# Side-chain replacements in a minibinder for an Actinopolyspora zinc-finger protein

The target is a zinc-finger domain-containing protein from Actinopolyspora mortivallis, possibly just one domain of it: MNVETPVSDRPLPCGHRTGELLDYHLDGENTALEQHLATCPHCRAELAEIAERWGAVRRAAETPVRAPEGLLERTLAVLRESRDHETGEWVELQQERGRLYIRPTATVSLTRGLVRRILRETPELALLSCVPEGRVLRVDLVATYPAAAGRLLPELRQRIEAGLVEHLGVSAPEITVRLADVAPPARNEHER

The starting design is a 64-residue minibinder: MKRSLYLVLRFNDRRENPRLFRKIVEQLFEEFSEKFNGKPRITILHIAFTDDGSLAILLKIEPD

Co-folded model of the target and the binder:
């Protein structure tokens, strides 16, 4: 297992923390911080450093990961003893030593990635957006030719759900899949 | 005293077992319980597929 510790959370001279800026870099959703960034050189400099540093982290993420020995058997035993796999909550591994949480934006990002991988086999469909609506993720697709697209959606929904359960377990979110737009067929690029 | 650590886990196999992730997280809880002398809080901040199909997971680990 390759475990890297790229950034420590610390206070900045303005009182904000570097963890807040990392969250903003990943999510982009923090109106108060955006207003603060307009006037704070400390936060702007730290955000730029975070962006540069996380580029290196993403490149390092290409490093292979090895499973620790014996870990699989322990996790399977814990899962068999737990019977609360139907709670419908975000990923919460039952742990005696602490609590595991997942940010909604991380779940959205995983879902987008799964959809893109599945749609590689289905070029007539493309991902338009993935938006949380309460406890359900809405997956909006664009189709080139709508006549067949409607019949594909139930199968795609099941494949996406299966992928989410495979990655997140019993706390995988529910999803809806719909055709939100239809685009004309791609034309060969014609210079203009 | 309060410190947040950020870790990146990477799984190269497209069909990597999600249960492997859960096992790794459980091991992280055990390791950081000793380091923090108390229960840690682990938050999954980001999950992304890289261009080569690997899965990258960004974790935040902090004292609870």
């Amino acid at each position: 297992m390759n475990v890297e510790t790229p950034v420590s959370d610390r206070p900045l001279p303005c009182g904000h923390r570097t963890g807040e800026l990392l969250d903003y870099h990943l999510d982009g959703e923090n109106t108060a911080l955006e207003q603060h960034l307009a006037t704070c050189p400390h936060c702007r400099a730290e955000l730029a450093e975070i962006a540069e540093r996380w580029g290196a982290v993403r490149r390092a993420a290409e490093t292979p990961v090895r499973a620790p020995e014996g870990l699989l058997e322990r996790t399977l035993a814990v899962l068999r003893e737990s019977r609360d796999h139907e709670t419908g909550e975000w990923v919460e591994l039952q742990q005696e030593r602490g609590r595991l949480y997942i940010r909604p934006t991380a779940t959205v990002s995983l879902t987008r990635g799964l959809v893109r991988r599945i749609l590689r086999e289905t070029p007539e469909l493309a991902l338009l957006s993935c938006v949380p609506e309460g406890r359900v993720l809405r997956v909006d697709l664009v189709a080139t030719y709508p006549a067949a697209a409607g019949r594909l959606l139930p199968e795609l929904r099941q494949r996406i759900e299966a992928g989410l359960v495979e990655h997140l377990g019993v706390s995988a979110p529910e999803i809806t899949v719909r055709l939100a737009d239809v685009a004309p067929p791609a034309r060969n690029e014609h210079e203009r | 005293m309060k410190r947040s650590l950020y870790l990146v886990l990477r799984f190269n196999d497209r069909r990597e077992n999600p249960r492997l992730f859960r096992k790794i997280v459980e091991q992280l809880f055990e390791e950081f319980s000793e380091k923090f002398n108390g229960k840690p809080r682990i938050t999954i901040l980001h999950i992304a597929f890289t261009d080569d199909g690997s899965l990258a997971i960004l974790l935040k680990i902090e004292p609870d």

The binder has one helix and three strands. In the starting model, its second strand pairs with the target strand around R99–Y101 and continues to a target helix bearing L110 and G113. The binder's helix reaches target R97 and L100 on one side and E166 and H167 on the other, while its first strand lies along the target's N-terminal stretch.

All structures here are predicted, and each effect comes from comparing computed interfaces, with nothing measured. Every variant is built on the current lead, the best design so far, and is judged against it. Replacements always refer to the binder.

## The sheet and the start of the helix

What does F11L do in the binder's first strand?

Result: It outperforms the starting design in silico by a wide margin and becomes the current lead. Neither phenylalanine nor leucine keeps a stable contact with the target. The binder settles into a different position, where its I47 meets target A106. The benefit therefore seems indirect, and the contacts do not account for its size.

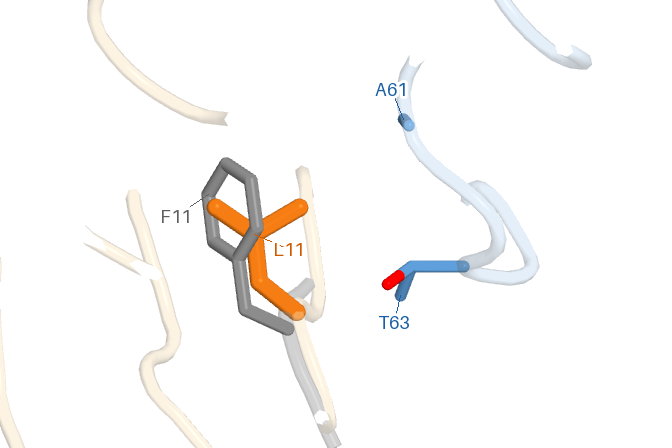
F11L near target A61 and T63, with the old binder overlaid on the new pose, the old side chain gray, the new one orange and target residues blue. Here and below, any dashes link polar atoms that lie close in one sampled model; only those that persist from model to model count as bonds in the text.

How does N12Y/I42L fare, changing a loop and the second strand?

Result: The predicted effect is negative. Binder L42 keeps the backbone hydrogen bonds to target R99 and Y101 but loses isoleucine's contact with target L100. Isoleucine branches close to the backbone, which suits strands and may fit this spot better. N12Y also removes a faint contact with target E62, so the cause is not isolated.

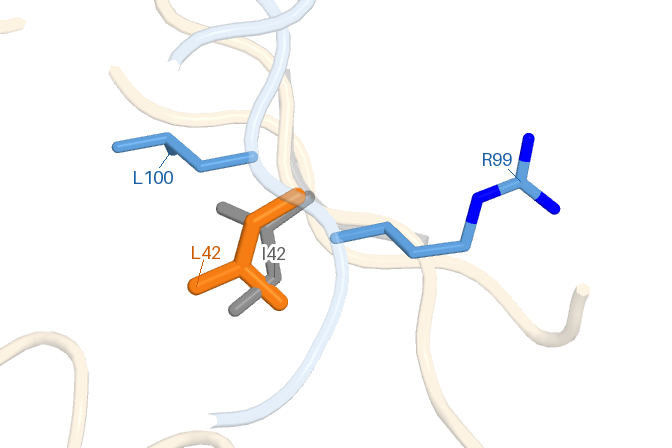
I42L beside target R99 and L100, with the old binder overlaid on the new pose.

What happens with P18G, at the start of the binder's helix?

Result: The variant performs about the same in silico and is not kept. Proline rests against target E166 and H167, whereas glycine, which has a free backbone NH, makes a backbone hydrogen bond with E166. As the binder shifts, its F49 and L55 reach target H167. The gains and losses appear to cancel.

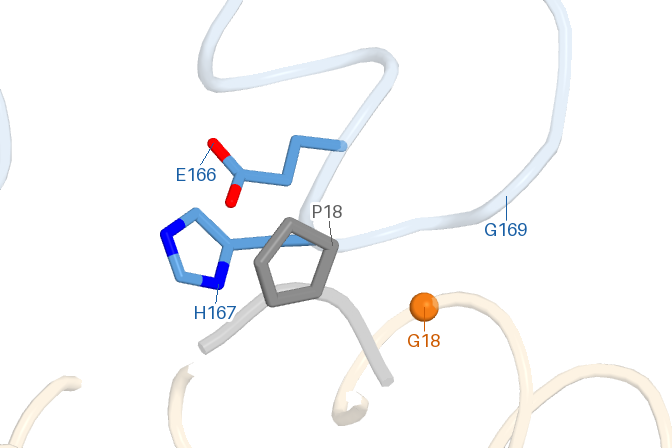
P18G with target E166, H167 and G169.

And E34M/L45I, in the helix and second strand?

Result: This pair underperforms the current lead in silico. Binder position 34 has no lasting target contact with either residue. Binder L45 touches target L79, W90 and R103, but isoleucine reaches only the latter two. Leucine's branch sits farther out and may span this gap better, although E34M could also contribute.

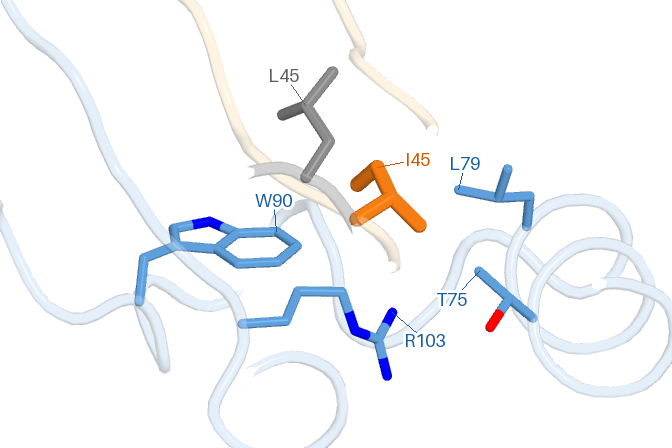
L45I among target T75, L79, W90 and R103.

What is the effect of L58F, in the third strand?

Result: The predicted effect is negative. In the current lead, binder L58 lies against target L72 and T75. Phenylalanine keeps both and adds target L71, but the binder moves and its I47 leaves target A106. The larger ring may be gaining local contact at the expense of the overall fit.

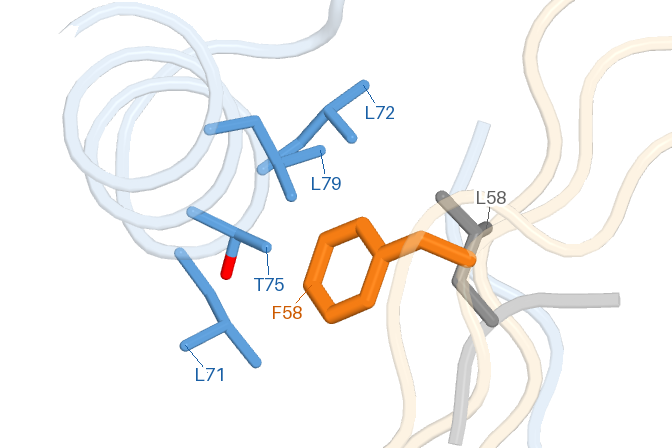
L58F beside target L71, L72, T75 and L79.

## The face toward target W90, R97 and Y101

How does E26P/R41I/T43I compare, with one replacement in the helix and two in the second strand?

Result: It outperforms the current lead in silico, and all three replacements carry forward. Binder R41 lies on target Y101 but also near the like charge of target R99; isoleucine keeps the ring contact without that repulsion. Binder I43 retains threonine's contacts with target W90 and Y101 while offering these aromatics a wholly nonpolar surface.

Binder P26 sits against target R97, which the glutamate only grazed. In the adjusted pose, binder V25 gains target Q95, while contacts with target H167 and A106 are lost. Each replacement has a plausible benefit, but none is tested alone.

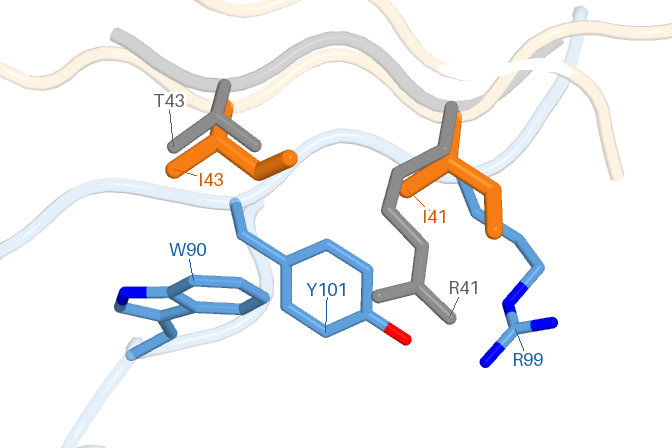
T43I and R41I near target W90, R99 and Y101, with the old binder overlaid on the new pose.

## The outer parts of the sheet and the target's E166–H167 patch

What comes of R10Q/P18G, in the first strand and the helix?

Result: The predicted effect is positive, and this becomes the current lead. Binder position 10 holds no consistent target contact before or after. Binder G18 trades proline's contact with target E166 for a backbone hydrogen bond to target H167. Binder R22 now meets E166, and binder I47 returns to target A106. Since P18G alone was neutral on an earlier lead, the gain may depend on R10Q, on the intervening replacements, or on both.

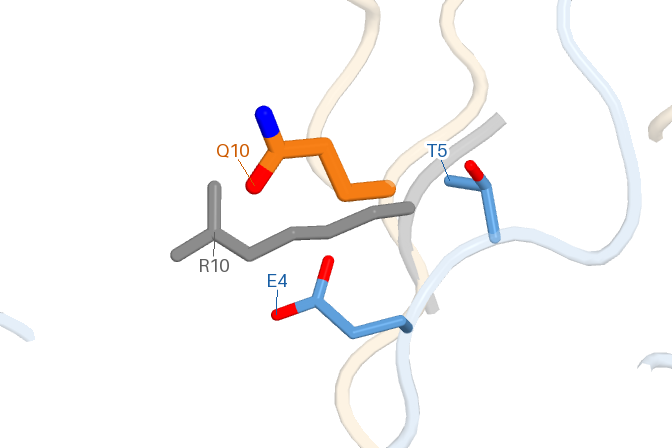
R10Q near target E4 and T5, with the old binder overlaid on the new pose.

What does L11F/A56Y do, placing aromatic rings in the first and third strands?

Result: Predicted performance is essentially unchanged, and the lead stays. Neither position engages the target steadily, with or without its ring. Binder I47 loses target A106 again, at no evident cost.

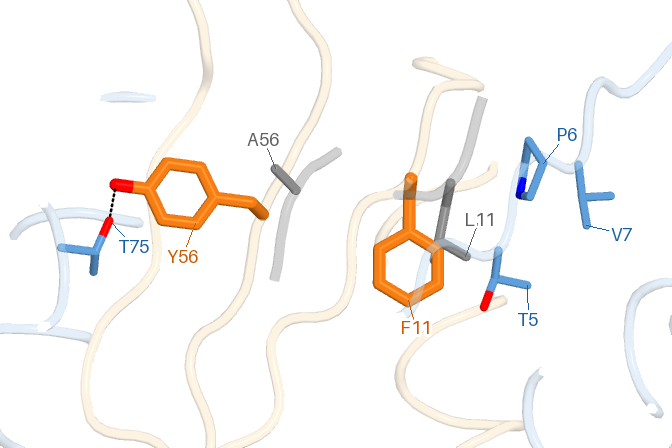
A56Y and L11F with target T5, P6, V7 and T75.

And L11F on its own?

Result: It ties with the current lead in silico, so leucine stays. Position 11 still makes no stable target contact. Elsewhere, binder L58 gains target L79, binder I47 leaves target A106, and binder R14 approaches the like charge of target R120. This variant reverses F11L without a penalty, so leucine's earlier advantage seems to depend on the surrounding sequence.

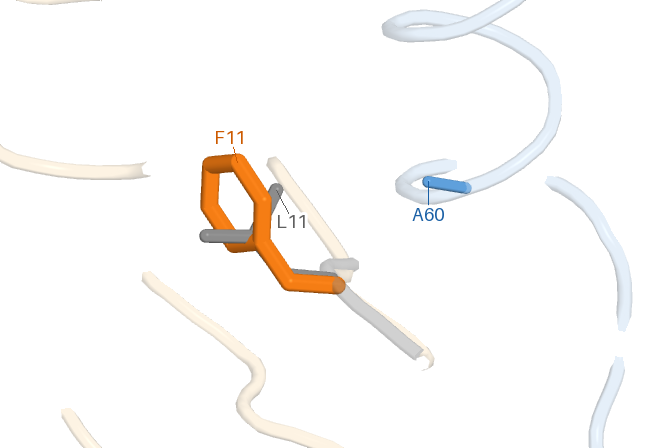
L11F near target A60, with the old binder overlaid on the new pose.

How does R3K/E62K fare, near the two ends of the binder?

Result: It underperforms badly in silico. The model can no longer place the binder with confidence. In the lead, binder R3 has no persistent target contact and binder E62 only brushes target W90. E62K reverses a charge and is the more drastic change chemically, but these sparse contacts do not explain the outcome.

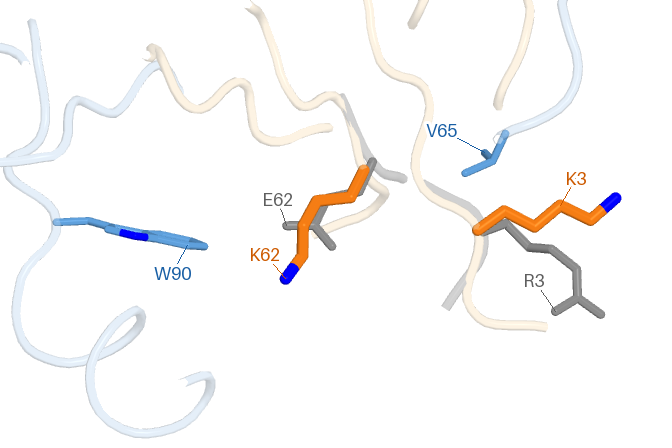
R3K and E62K with target V65 and W90, the variant overlaid on the earlier design's pose.

## The target helix around G113

What happens with F49L, in the second strand?

Result: The predicted effect is strongly negative, and no reliable binding arrangement emerges. Binder F49 covers target L110, G113, L114 and R117. Glycine's lack of a side chain leaves a shallow hollow on a helix, well suited to a flat ring. Leucine is also hydrophobic but probably cannot cover the same surface. With only one replacement made, the loss belongs to this position.

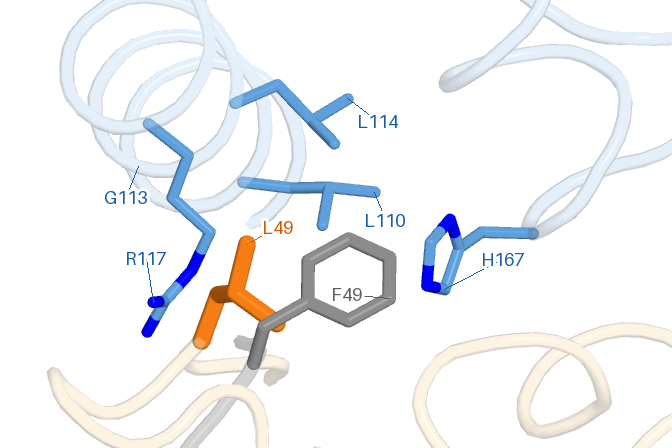
F49L with target L110, G113, L114, R117 and H167.

What about L7F/F49L, which also changes the first strand?

Result: This variant also falls far below the current lead in silico, with its placement uncertain. Binder L7 has only a glancing contact with target V3, and a ring there does not make up for the one removed from the G113 patch. F49L is enough to produce such a drop, so little can be learned about L7F.

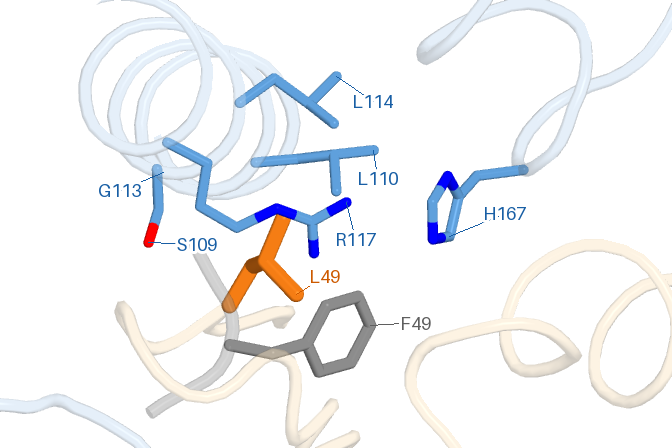
F49L with target S109, L110, G113, L114, R117 and H167.

## The helix and its flanking loops

How does R15W/G18N/K35M perform, in the helix and the loop before it?

Result: It underperforms by a large margin in silico. Binder R15's faint contact with target E166 disappears, and N18 merely skims target H167, where glycine made a hydrogen bond. Position 35 stays clear of the target. Binder R22 loses both E166 and H167, while binder F21 gains target L100 and L168. The new hydrophobic contacts apparently do not compensate, though no single replacement can be blamed.

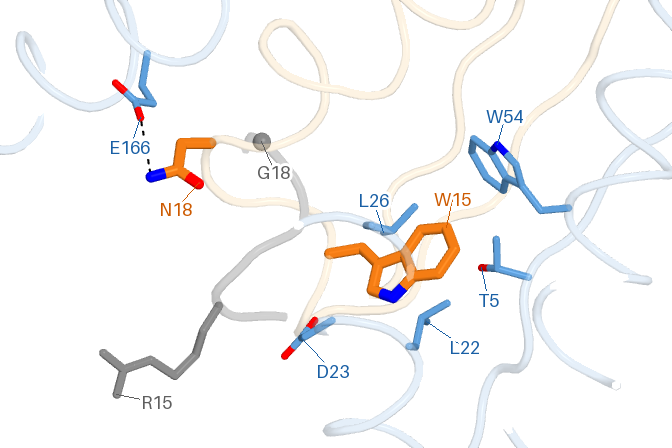
R15W and G18N with target L22, L26, W54 and E166, the old binder overlaid on the new pose.

What is the effect of V8A/E16M/K39E, in the first strand and two loops?

Result: The predicted effect is heavily negative, leaving the complex without a trustworthy model. In the lead, binder V8 lightly touches target V3, and binder K39 lightly touches target R97 and G98. Binder E16 sits near the like charge of target E166, so removing it might seem helpful. Alanine could weaken the binder's own sheet, but the contacts leave the cause open.

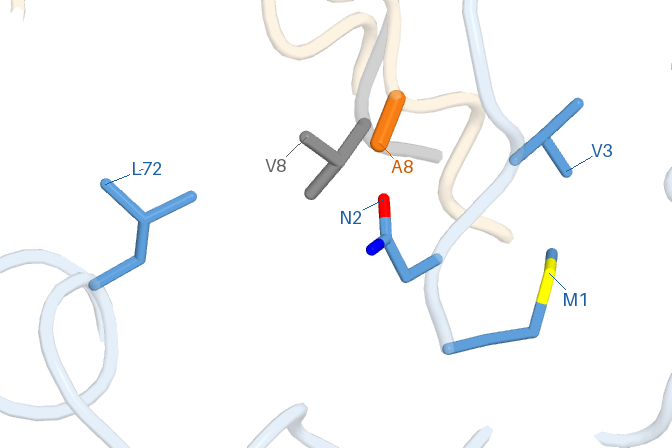
V8A with target M1, N2, V3 and L72, the variant overlaid on the earlier design's pose.

And Q10A/G18K/K39E, spanning the first strand, the helix and a loop?

Result: The variant underperforms in silico. Binder E39 forms a salt bridge with target R97, and position 10 remains out of contact. Binder K18 lies against target E166 but gives up glycine's hydrogen bond to target H167. Binder R22 again loses both residues and V25 loses target Q95, although binder N17 and F21 find new contacts. As with G18N, a side chain at position 18 may displace the helix, but neither replacement is tested alone.

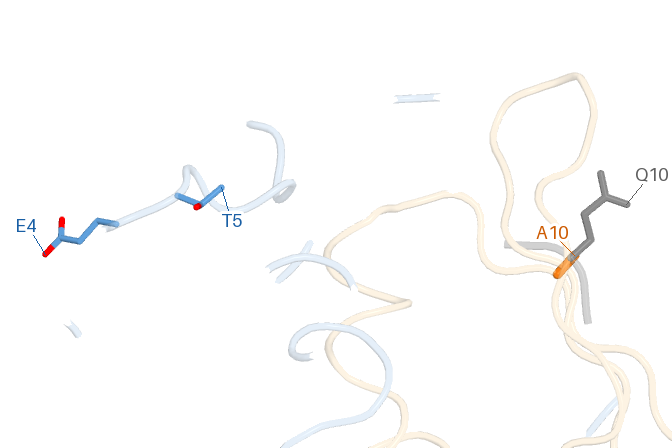
Q10A near target E4 and T5.

## The first and third strands

What does L5T/V8I do in the first strand?

Result: The predicted effect is neutral, and the lead is unchanged. Binder position 5 has no regular target partner either way, and I8 loses only valine's slight contact with target V3. Both new residues are comfortable in strands, which may be why they are tolerated.

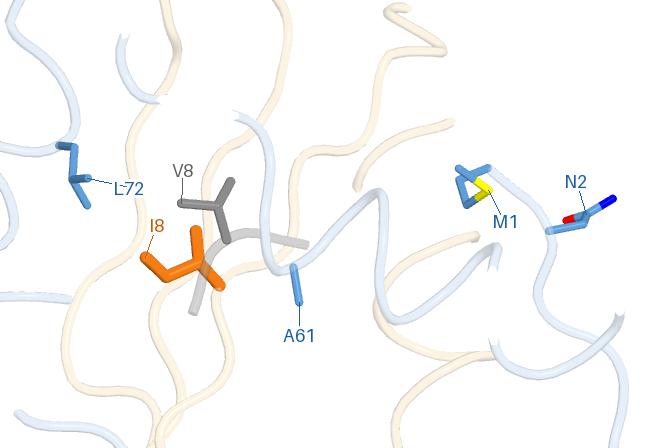
V8I near target M1, N2, A61 and L72.

How does S4V/Y6Q/L20M fare, near the N-terminus and in the helix?

Result: It underperforms severely in silico, with no dependable placement of the binder. Although binder S4 and Y6 touch the target in the starting design, none of these three positions does so steadily in the current lead. An effect on the binder's own fold is possible, but the interface offers no explanation.

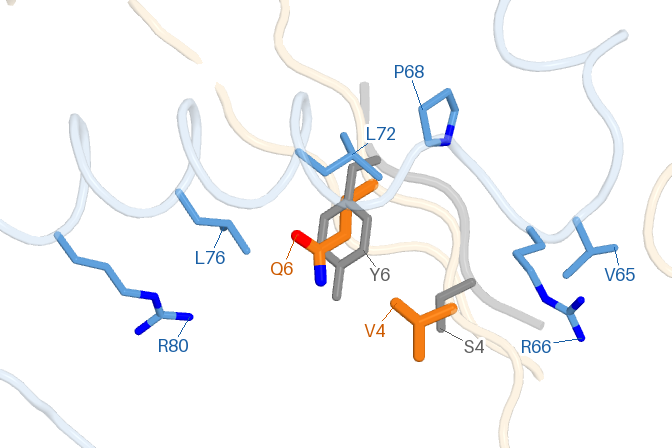
Y6Q and S4V with target V65, R66, P68, L72, L76 and R80.

What happens with A56Y alone, in the third strand?

Result: It matches the current lead in silico and is not adopted. Alanine makes no steady contact, and tyrosine just reaches target T75. Binder L58 gains target L79, while binder R14 moves close to the like charges of target R117 and R120. The ring seems to be accommodated without adding a net benefit.

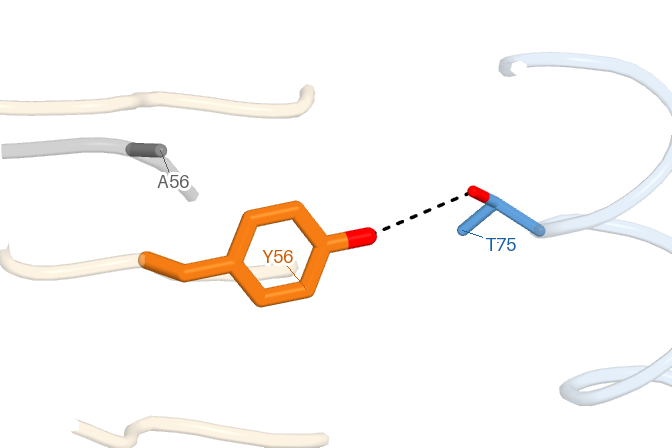
A56Y beside target T75.

## The whole interface

The best design overall carries R10Q/F11L/P18G/E26P/R41I/T43I. It far outperforms the starting design in silico, and its interface is predicted with confidence.

Its sequence is: MKRSLYLVLQLNDRRENGRLFRKIVPQLFEEFSEKFNGKPIIIILHIAFTDDGSLAILLKIEPD

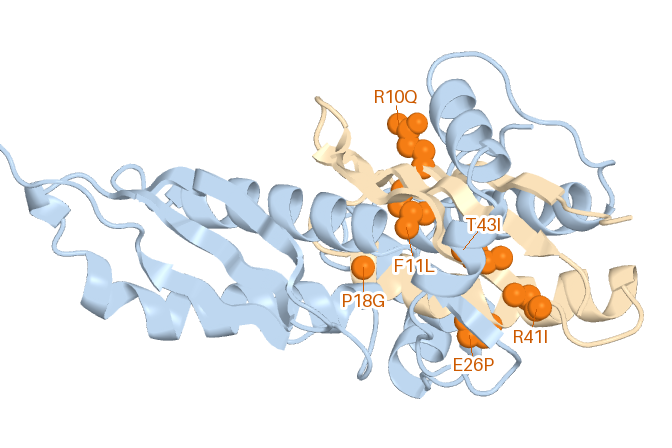
The whole final complex, with the target pale blue, the binder pale orange and the side chains that differ from the start shown as orange spheres.

The predictions favor a binder strand that pairs with the target's backbone, with binder I42 and I44 bonding to target R99, Y101 and R103 while their side chains cover target L100 and I102. Nonpolar side chains suit the rest of this strand: isoleucines at 41 and 43 against target Y101 and W90, leucine at 45 against target R103, and isoleucine at 47 against target A106 and L110. The clearest preference is for phenylalanine at binder position 49, over target G113.

Along the binder's helix, the favored arrangement has G18 and R22 hydrogen-bonding to the target's E166–H167 patch. Binder V25, P26 and F29 cover the target's Q95–L100 stretch, and binder E30 forms a salt bridge with target R97. Binder F29 and E30 are never varied, so their roles rest on modelled contacts alone.

The predictions argue against leucine at binder position 49 and phenylalanine at 58. Less directly, they discourage swapping leucine and isoleucine at 42 or 45, putting asparagine or lysine at 18, and placing a positive charge at 41, beside target R99. They also favor caution away from the interface, since several large losses involve residues that hardly meet the target.